User: How can an antibody grip a site where exposed hydrophobic side chains lie among acidic residues and a pair of lysines? The target is Host factor-I protein from Dyadobacter.

Target sequence: MSKRLIRVQPDELLSNQHILKKQPLNVVLSNGNTIFGRLMAIDAVRLVLKDTRDHQHQIALSDLYEVVYDDDRGVVPPSRHASL

Starting antibody Fv: VH: EVQLQQSGAELARPGASVKLSCKASGYSFRYLVIQWVKQRPGQGLEWIGAITLGSGNTRYIQNFKGKATLTADKSSSTAYMQLSSLASEDSAVYYCARLGYLSSFGDNDYWGQGTSVTVSS VL: DIVMTQSPASLSMAIGEKVTIRCITSTDVDDDINWYQQKPGEPPKLLISEATTRQPGVPSRFSSSGYGTDFVFTIENMLSEDVADYYCLQYDSSLSTFGGGTKLEIK

Folding the sequences together gives this model.
């Protein structure tokens, strides 16, 4: 199991859109809550995250603590049974 | 809605520096990324670099490292580009832009009107 | 820096003909390609984002396809107002790069 957690601070989100759109994200809010989902849209004010139940969450960038994702672009073999 | 207003034309001598400005209006812009693009007369577009207005974090294409310096004034929502050690090849129109990459909000790109820089002996 | 090879550098077409412009990237950029139109004295105008998404108000005769390293931009039924310079841009990293451009003219 390859695990590479990458943390992105709010002021780096727009410059990293190209990577953030490619996998699910843990969006950590300043109040301590975390929302897990896929990035649907972002601008300089807010982002939209779609969770695993297809509910959309509009989140102000000013409410974010960080965004965390698993960068699994390591040497994962081509099959489902690749090792683990 | 974002609007980008650029400073006026610059005439400079070789070896001098100029500082171009790009004022963003419409929103609070802490997270806004402003990108800069060069176009020499009759030539193509060259991406220079980008700056995040709130943090001041910058990045540059290799050819412009040492030539361009990007700064920002968060309180006035203004990005700046200083061009140093001017030479004739620096004569160009310089655009600032907010280029949209991922959007469902209906407004992907904003471009300034361009600033002409002329370097003459 | 990701190298963008855009071809042809110039193209003369008659009204009604099909225009084809190609952009090749040095590394895989997924669908992170924009296409721009630029007319003299104006800033570039975004026509297509994310390789295939036509912007509001852009006529349907403009289209684009591709993924990875090979991208094609097409104008069906060229009109005189399509005379412009065209550019691809990649944004698959924190650094962006433009293609060298294609000058499109009426034959």

Model: It has to cover the nonpolar surface while accommodating both kinds of charge. All structures and binding outcomes here are computed, not measured. HC and LC mark the antibody's heavy and light chains, each numbered sequentially.

At the start, HC Tyr31 lies against target Pro10, Asp11, Leu61 and Ser62. HC Leu102 and Phe105 cover parts of the target strands and turn between Leu39 and Val48. LC Asp30, Asp31, Asp32, Glu50 and Asp92 form salt bridges to target Lys21 or Lys22. Each trial edits the best design so far, called the parent sequence.

User: How does HC Tyr31→Thr + HC Leu102→Phe alter recognition of the target?

Model: Predicted recognition worsens, so the parent sequence stays. HC Thr31 reaches target Leu14 and hydrogen-bonds to the Ala44 backbone, but gives up Pro10 and Ser62. HC Phe102 trades target Met40 for Lys21 and Ile42. Either edit could be responsible.

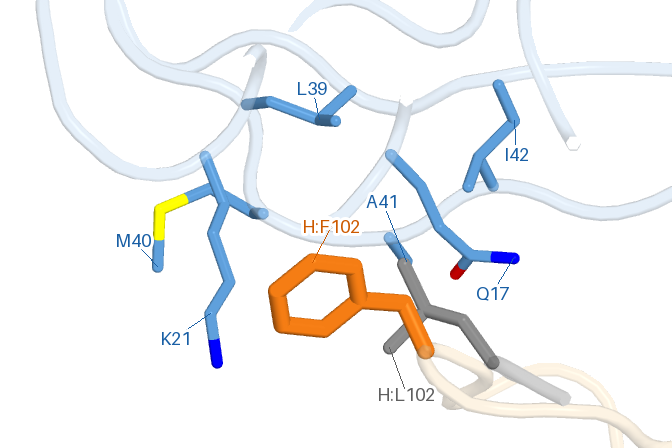
HC Leu102→Phe, with the old side chain gray, the new one orange, and target Gln17, Lys21 and Leu39 to Ile42 blue. Dashes in these pictures mark polar contacts in a single prediction; only those that persist from model to model count as bonds in the text.

User: Does HC Ser55→Ala + HC Leu102→Phe hurt binding?

Model: Yes, it hurts predicted binding, and neither edit is kept. HC Ala55 still touches target Asp11, while HC Phe102 gains target Lys21 and loses Ala41. HC Asp107 also ends up near target Asp43, a possible repulsion. The phenylalanine recurs in both setbacks, which makes it a suspect without isolating it.

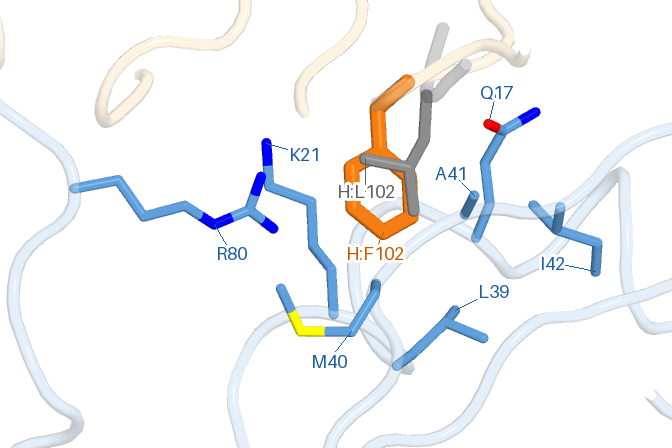
HC Leu102→Phe beside target Gln17, Lys21, Leu39, Met40 and Ala41.

User: Does HC Tyr31→Leu + HC Ser104→Tyr strengthen the antibody's hold?

Model: No, predicted binding gets far weaker, and the pair is dropped. The edits remove the ring against target Pro10 and add one where HC Ser104 grazes target Met40 and Ala41. The variant cannot be placed reliably, so its contacts are unknown.

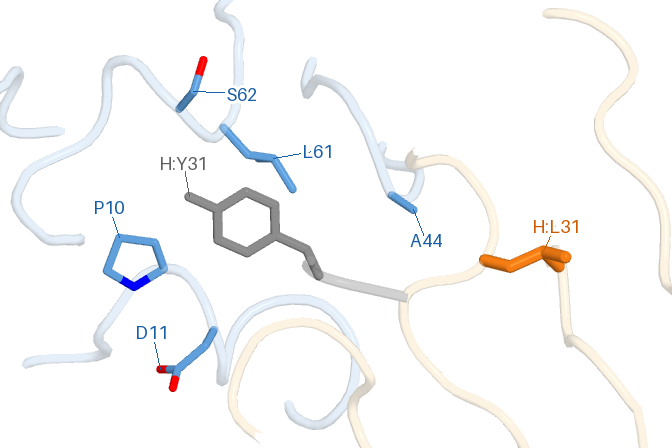
HC Tyr31→Leu, overlaid on the parent sequence's pose, near target Pro10, Asp11, Leu61 and Ser62.

User: What does HC Ser55→His + LC Ser93→Leu do to recognition?

Model: Modelled recognition worsens greatly, so both serines stay. In the parent sequence, HC Ser55 rests on target Asp11 and LC Ser93 skims target His18. Larger side chains may crowd these spots, but there is no trustworthy pose to confirm that.

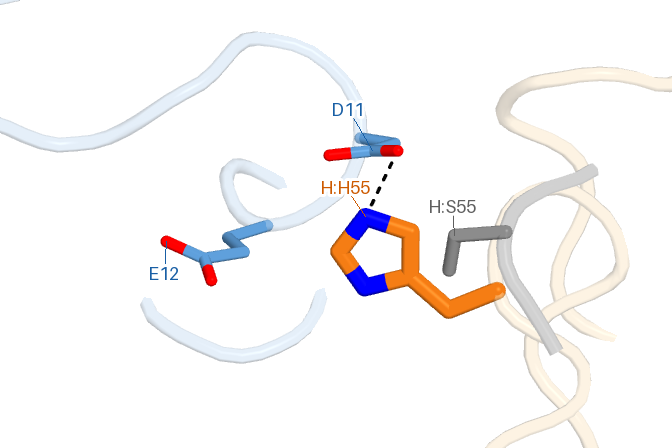
HC Ser55→His beside target Asp11 and Glu12.

User: Is HC Tyr31→Leu + HC Phe105→Gly harmful to binding?

Model: Yes, predicted binding suffers badly, and the parent sequence stands. HC Phe105 covers target Ala41, Ile42, Asp43, Arg46 and Val48, and glycine has no side chain to do that job. Losing both aromatic rings plausibly removes much of the packing, though the variant's placement is uncertain.

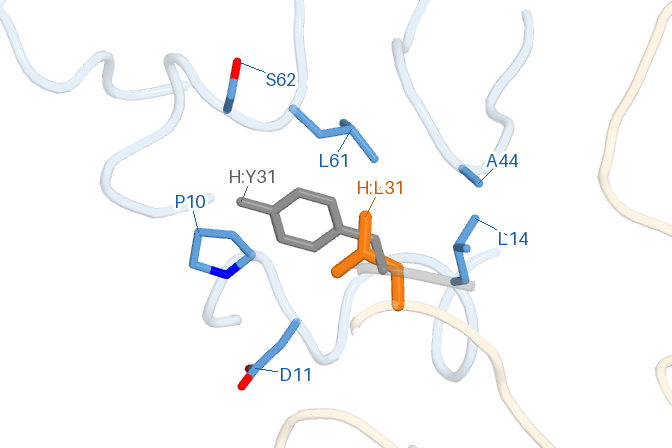
HC Tyr31→Leu with target Pro10, Asp11, Leu14 and Leu61.

User: Does HC Leu32→Lys + LC Tyr91→His tighten the grip?

Model: No, the computed grip is far weaker, and both edits are discarded. HC Leu32, a nonpolar partner for target Ala44, becomes charged, and the LC ring that brushes target His18 and Lys21 shrinks. Without a dependable pose, the cause remains open.

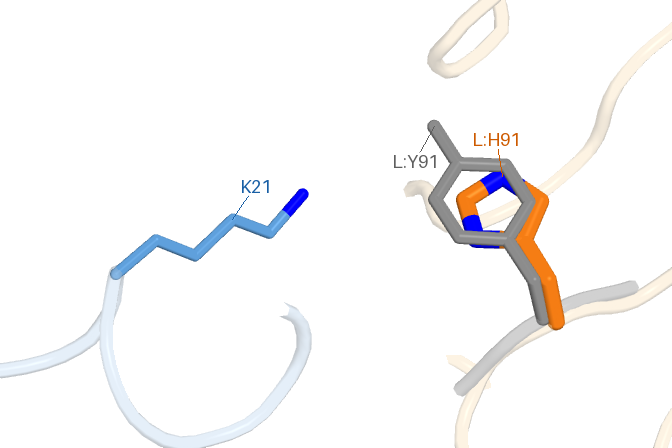
LC Tyr91→His, overlaid on the parent sequence's pose, near target Lys21.

User: How does recognition respond to HC Val33→Ile + LC Leu95→Val?

Model: It worsens in the prediction, so neither edit carries forward. HC Ile33 keeps target Leu14 and adds Ser15, while HC Thr52 leaves target Asp11. LC position 95 has no consistent target contact before or after. These small shifts do not clearly explain the decline.

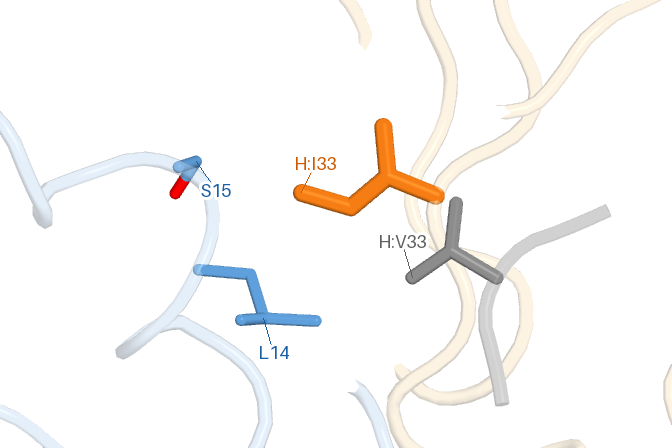
HC Val33→Ile beside target Leu14 and Ser15.

User: Does HC Tyr27→Val + HC Tyr31→Asn hurt binding?

Model: Yes, binding is expected to weaken, and both tyrosines remain. HC Tyr27 normally leans on target Val45, and HC Tyr31 on the patch around target Pro10 and Leu61. Smaller residues probably cover these nonpolar surfaces less well, although the variant has no reliable modelled arrangement.

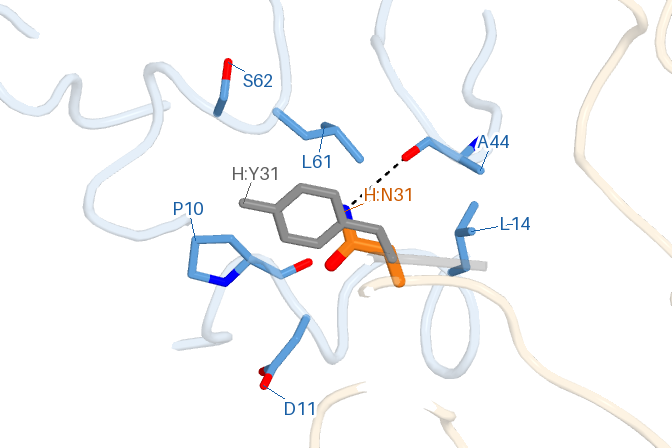
HC Tyr31→Asn with target Pro10, Asp11, Leu61 and Ser62.

User: Does HC Tyr31→Arg + HC Leu102→Tyr strengthen binding?

Model: No, predicted binding gets weaker, and the pair is set aside. HC Arg31 forms a salt bridge with target Asp11 and a hydrogen bond to the Pro10 backbone, but loses Ser62. HC Tyr102 adds a backbone hydrogen bond with target Ile42. Meanwhile, HC Leu32, Thr52 and Ser55 lose their packing. The new polar bonds may not repay the cost of shedding water.

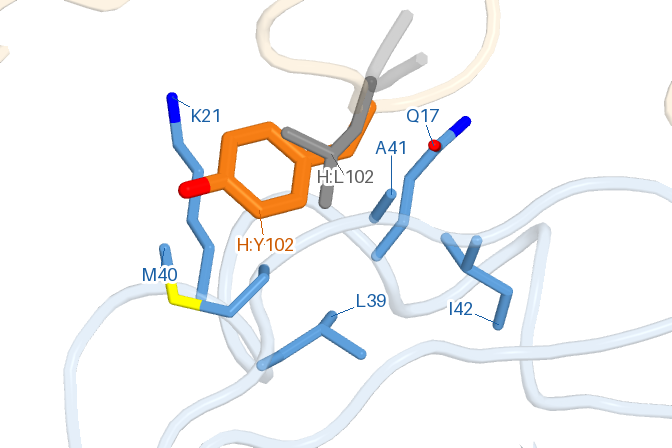
HC Leu102→Tyr among target Gln17, Lys21 and Leu39 to Ile42.

User: How does HC Leu102→Tyr + LC Ser94→Lys alter recognition?

Model: Predicted recognition is essentially unchanged, so the parent sequence stays. HC Tyr102 keeps the backbone hydrogen bond to target Gln17 and again bonds with Ile42. LC Lys94, like the serine, only grazes the target. A ring thus seems tolerable at HC position 102, which points toward HC Arg31 as the previous trial's liability.

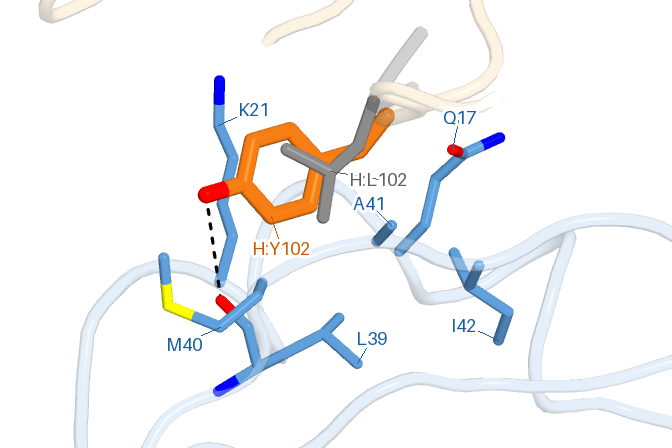
HC Leu102→Tyr beside target Gln17, Lys21, Met40 and Ile42.

User: Does HC Leu99→Met + LC Ser94→Tyr hurt binding?

Model: No, it helps predicted binding, and both edits enter the parent sequence. HC position 99 makes no lasting target contact either way, and LC Tyr94 brushes target Ser15 and His18 as serine does. Elsewhere, HC Tyr101 gains target His18 and Lys21, and HC Leu102 gains target Ile42, while some packing on target Asp11 and Lys22 disappears. The benefit may come indirectly, from the loops settling differently.

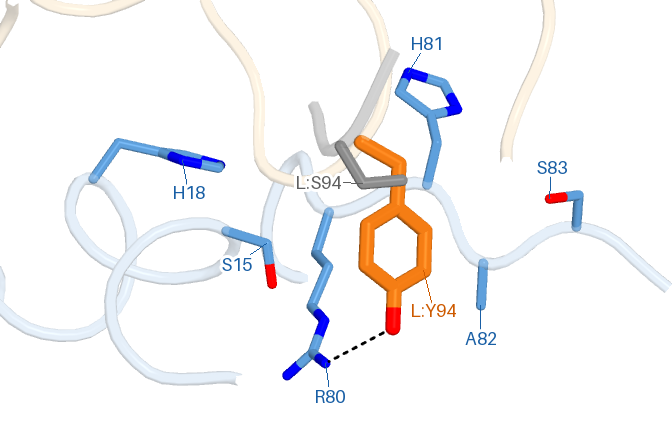
LC Ser94→Tyr with target Ser15, His18 and Arg80 to Ser83.

User: Does LC Asp28→Ser + LC Tyr91→Trp strengthen the hold?

Model: Yes, it strengthens predicted binding, and both edits are kept. Where LC Tyr91 only skims target His18, tryptophan lies against target Gln17, His18 and Lys21. LC Tyr94 also gains a hydrogen bond to target Asn16. LC position 28 has no steady partner on the target, so the likelier contributor is the broad indole ring spanning this helix face.

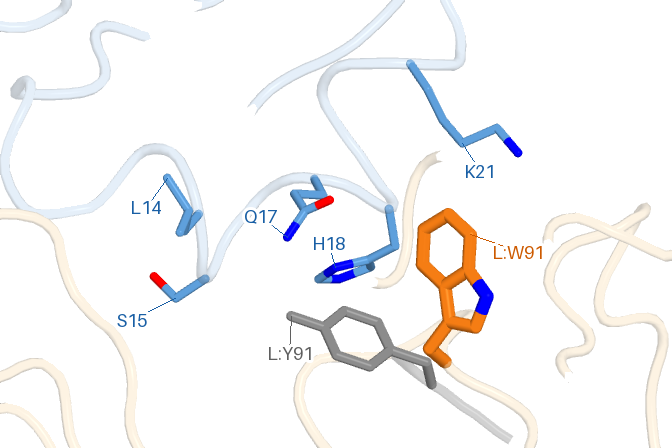
LC Tyr91→Trp beside target Gln17, His18 and Lys21.

User: What happens to recognition with HC Gly100→Val + LC Tyr94→Thr?

Model: Modelled recognition improves, making this the parent sequence. LC Thr94 gives up the tyrosine's hydrogen bond to target Asn16 and its packing on Asn16, His18 and Ile19, retaining only light contact. HC Val100, like glycine, has no regular target contact, yet HC Leu32 now meets target Ala44 and HC Phe105 reaches target Leu47. Valine might stiffen its loop, but the two edits cannot be separated.

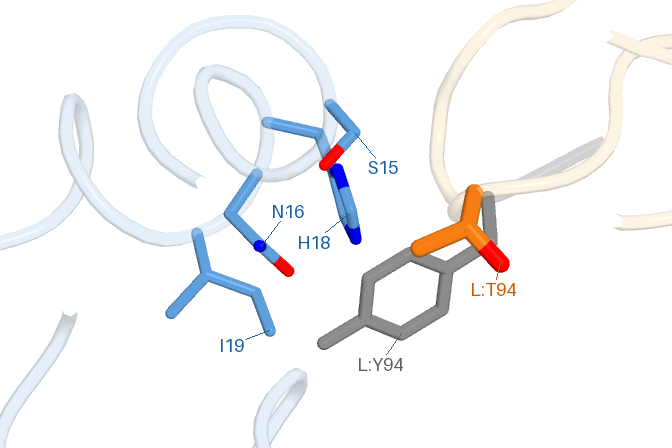
LC Tyr94→Thr with target Ser15, Asn16, His18 and Ile19.

User: Does HC Ser104→Glu + LC Trp91→Phe harm binding?

Model: Yes, predicted binding falls sharply, and both are rejected. LC Phe91 loses target Gln17 and only brushes His18 and Lys21. HC Glu104 brings a charge to the edge of target Met40 and Ala41, and HC Leu102 loses its contact with that methionine. Both edits could contribute.

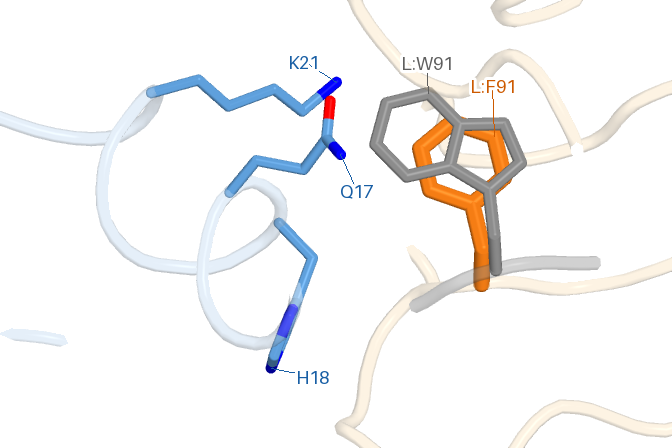
LC Trp91→Phe beside target Gln17, His18 and Lys21.

User: Does HC Asp107→His + LC Ser28→Asp strengthen binding?

Model: No, predicted binding stays roughly where it is, as does the parent sequence. HC His107 removes a negative charge near target Asp43 and lightly touches Arg46, while LC Asp28 makes no consistent contact. Unless the edits cancel, that repulsion costs little and LC Ser28 adds little.

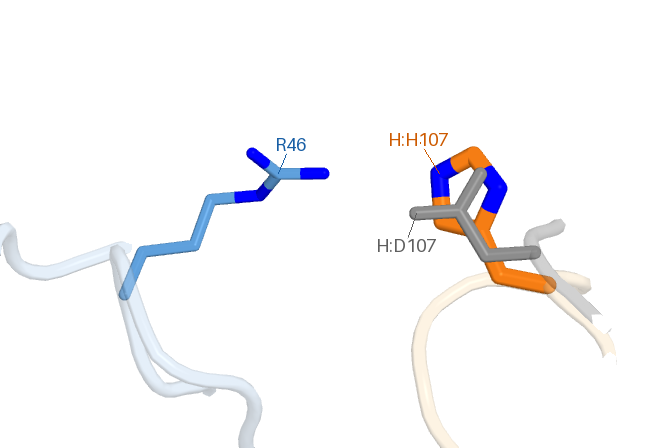
HC Asp107→His near target Arg46.

User: How does HC Asp107→His + LC Trp91→Phe alter recognition?

Model: Predicted recognition becomes far worse, so neither is adopted. HC His107 grazes target Asp43, and LC Phe91 again loses the close fit against target Gln17, His18 and Lys21. HC contacts with target Val45, Gln17 and Met40 also vanish. Since the histidine appears tolerated in the previous trial, losing tryptophan is the probable cause.

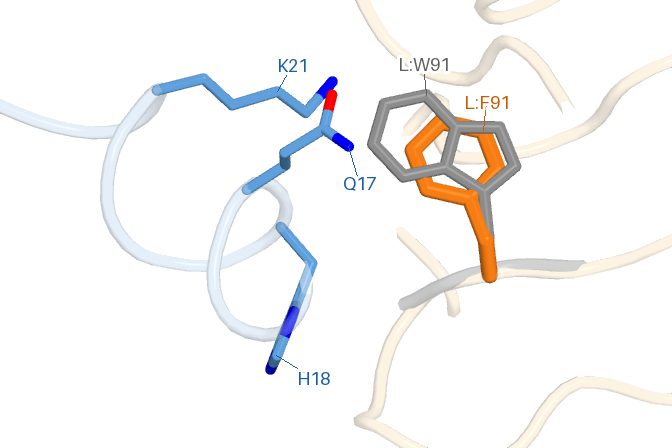
LC Trp91→Phe with target Gln17, His18 and Lys21.

User: Which design is best overall?

Model: It carries HC Leu99→Met + HC Gly100→Val + LC Asp28→Ser + LC Tyr91→Trp + LC Ser94→Thr. Its predicted binding is far better than the starting antibody's, and its interface is modelled with confidence.

Final sequence: VH: EVQLQQSGAELARPGASVKLSCKASGYSFRYLVIQWVKQRPGQGLEWIGAITLGSGNTRYIQNFKGKATLTADKSSSTAYMQLSSLASEDSAVYYCARMVYLSSFGDNDYWGQGTSVTVSS VL: DIVMTQSPASLSMAIGEKVTIRCITSTSVDDDINWYQQKPGEPPKLLISEATTRQPGVPSRFSSSGYGTDFVFTIENMLSEDVADYYCLQWDSTLSTFGGGTKLEIK

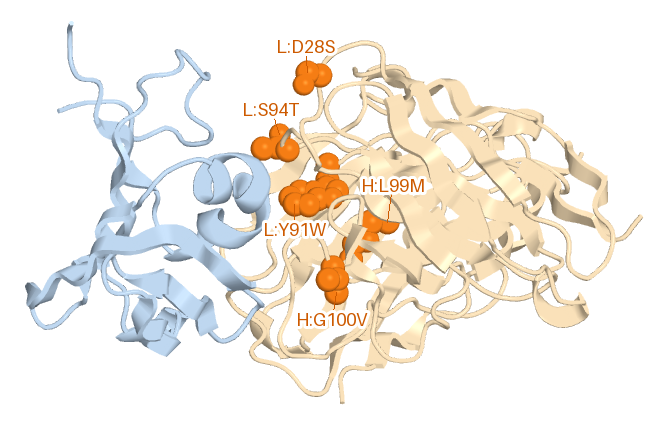
The final complex, with the target pale blue, the antibody pale orange, and side chains that differ from the start as orange spheres.

User: What does this target want from a binder?

Model: The predictions favor broad rings on its exposed surfaces. The clearest case is LC Trp91 against target Gln17, His18 and Lys21, where phenylalanine appears too small. HC Tyr31 covers target Pro10 and Leu61, HC Tyr27 meets target Val45, and HC Phe105 spans the target's turn from Ala41 to Val48. HC Leu102 combines nonpolar packing with a backbone hydrogen bond to target Gln17, and tyrosine seems acceptable there. Around these, acidic LC residues pair with target Lys21 and Lys22, and HC Arg30 with target Asp11, although no edit tests those salt bridges.

The predictions also favor HC Met99 and Val100 with LC Thr94, perhaps through loop shape. They disfavor every variant that replaces HC Tyr31 or Phe105, enlarges HC Ser104 or puts a charge at HC Leu32, though paired edits leave individual blame uncertain. On this evidence, avoid trading aromatic coverage for extra polar bonds.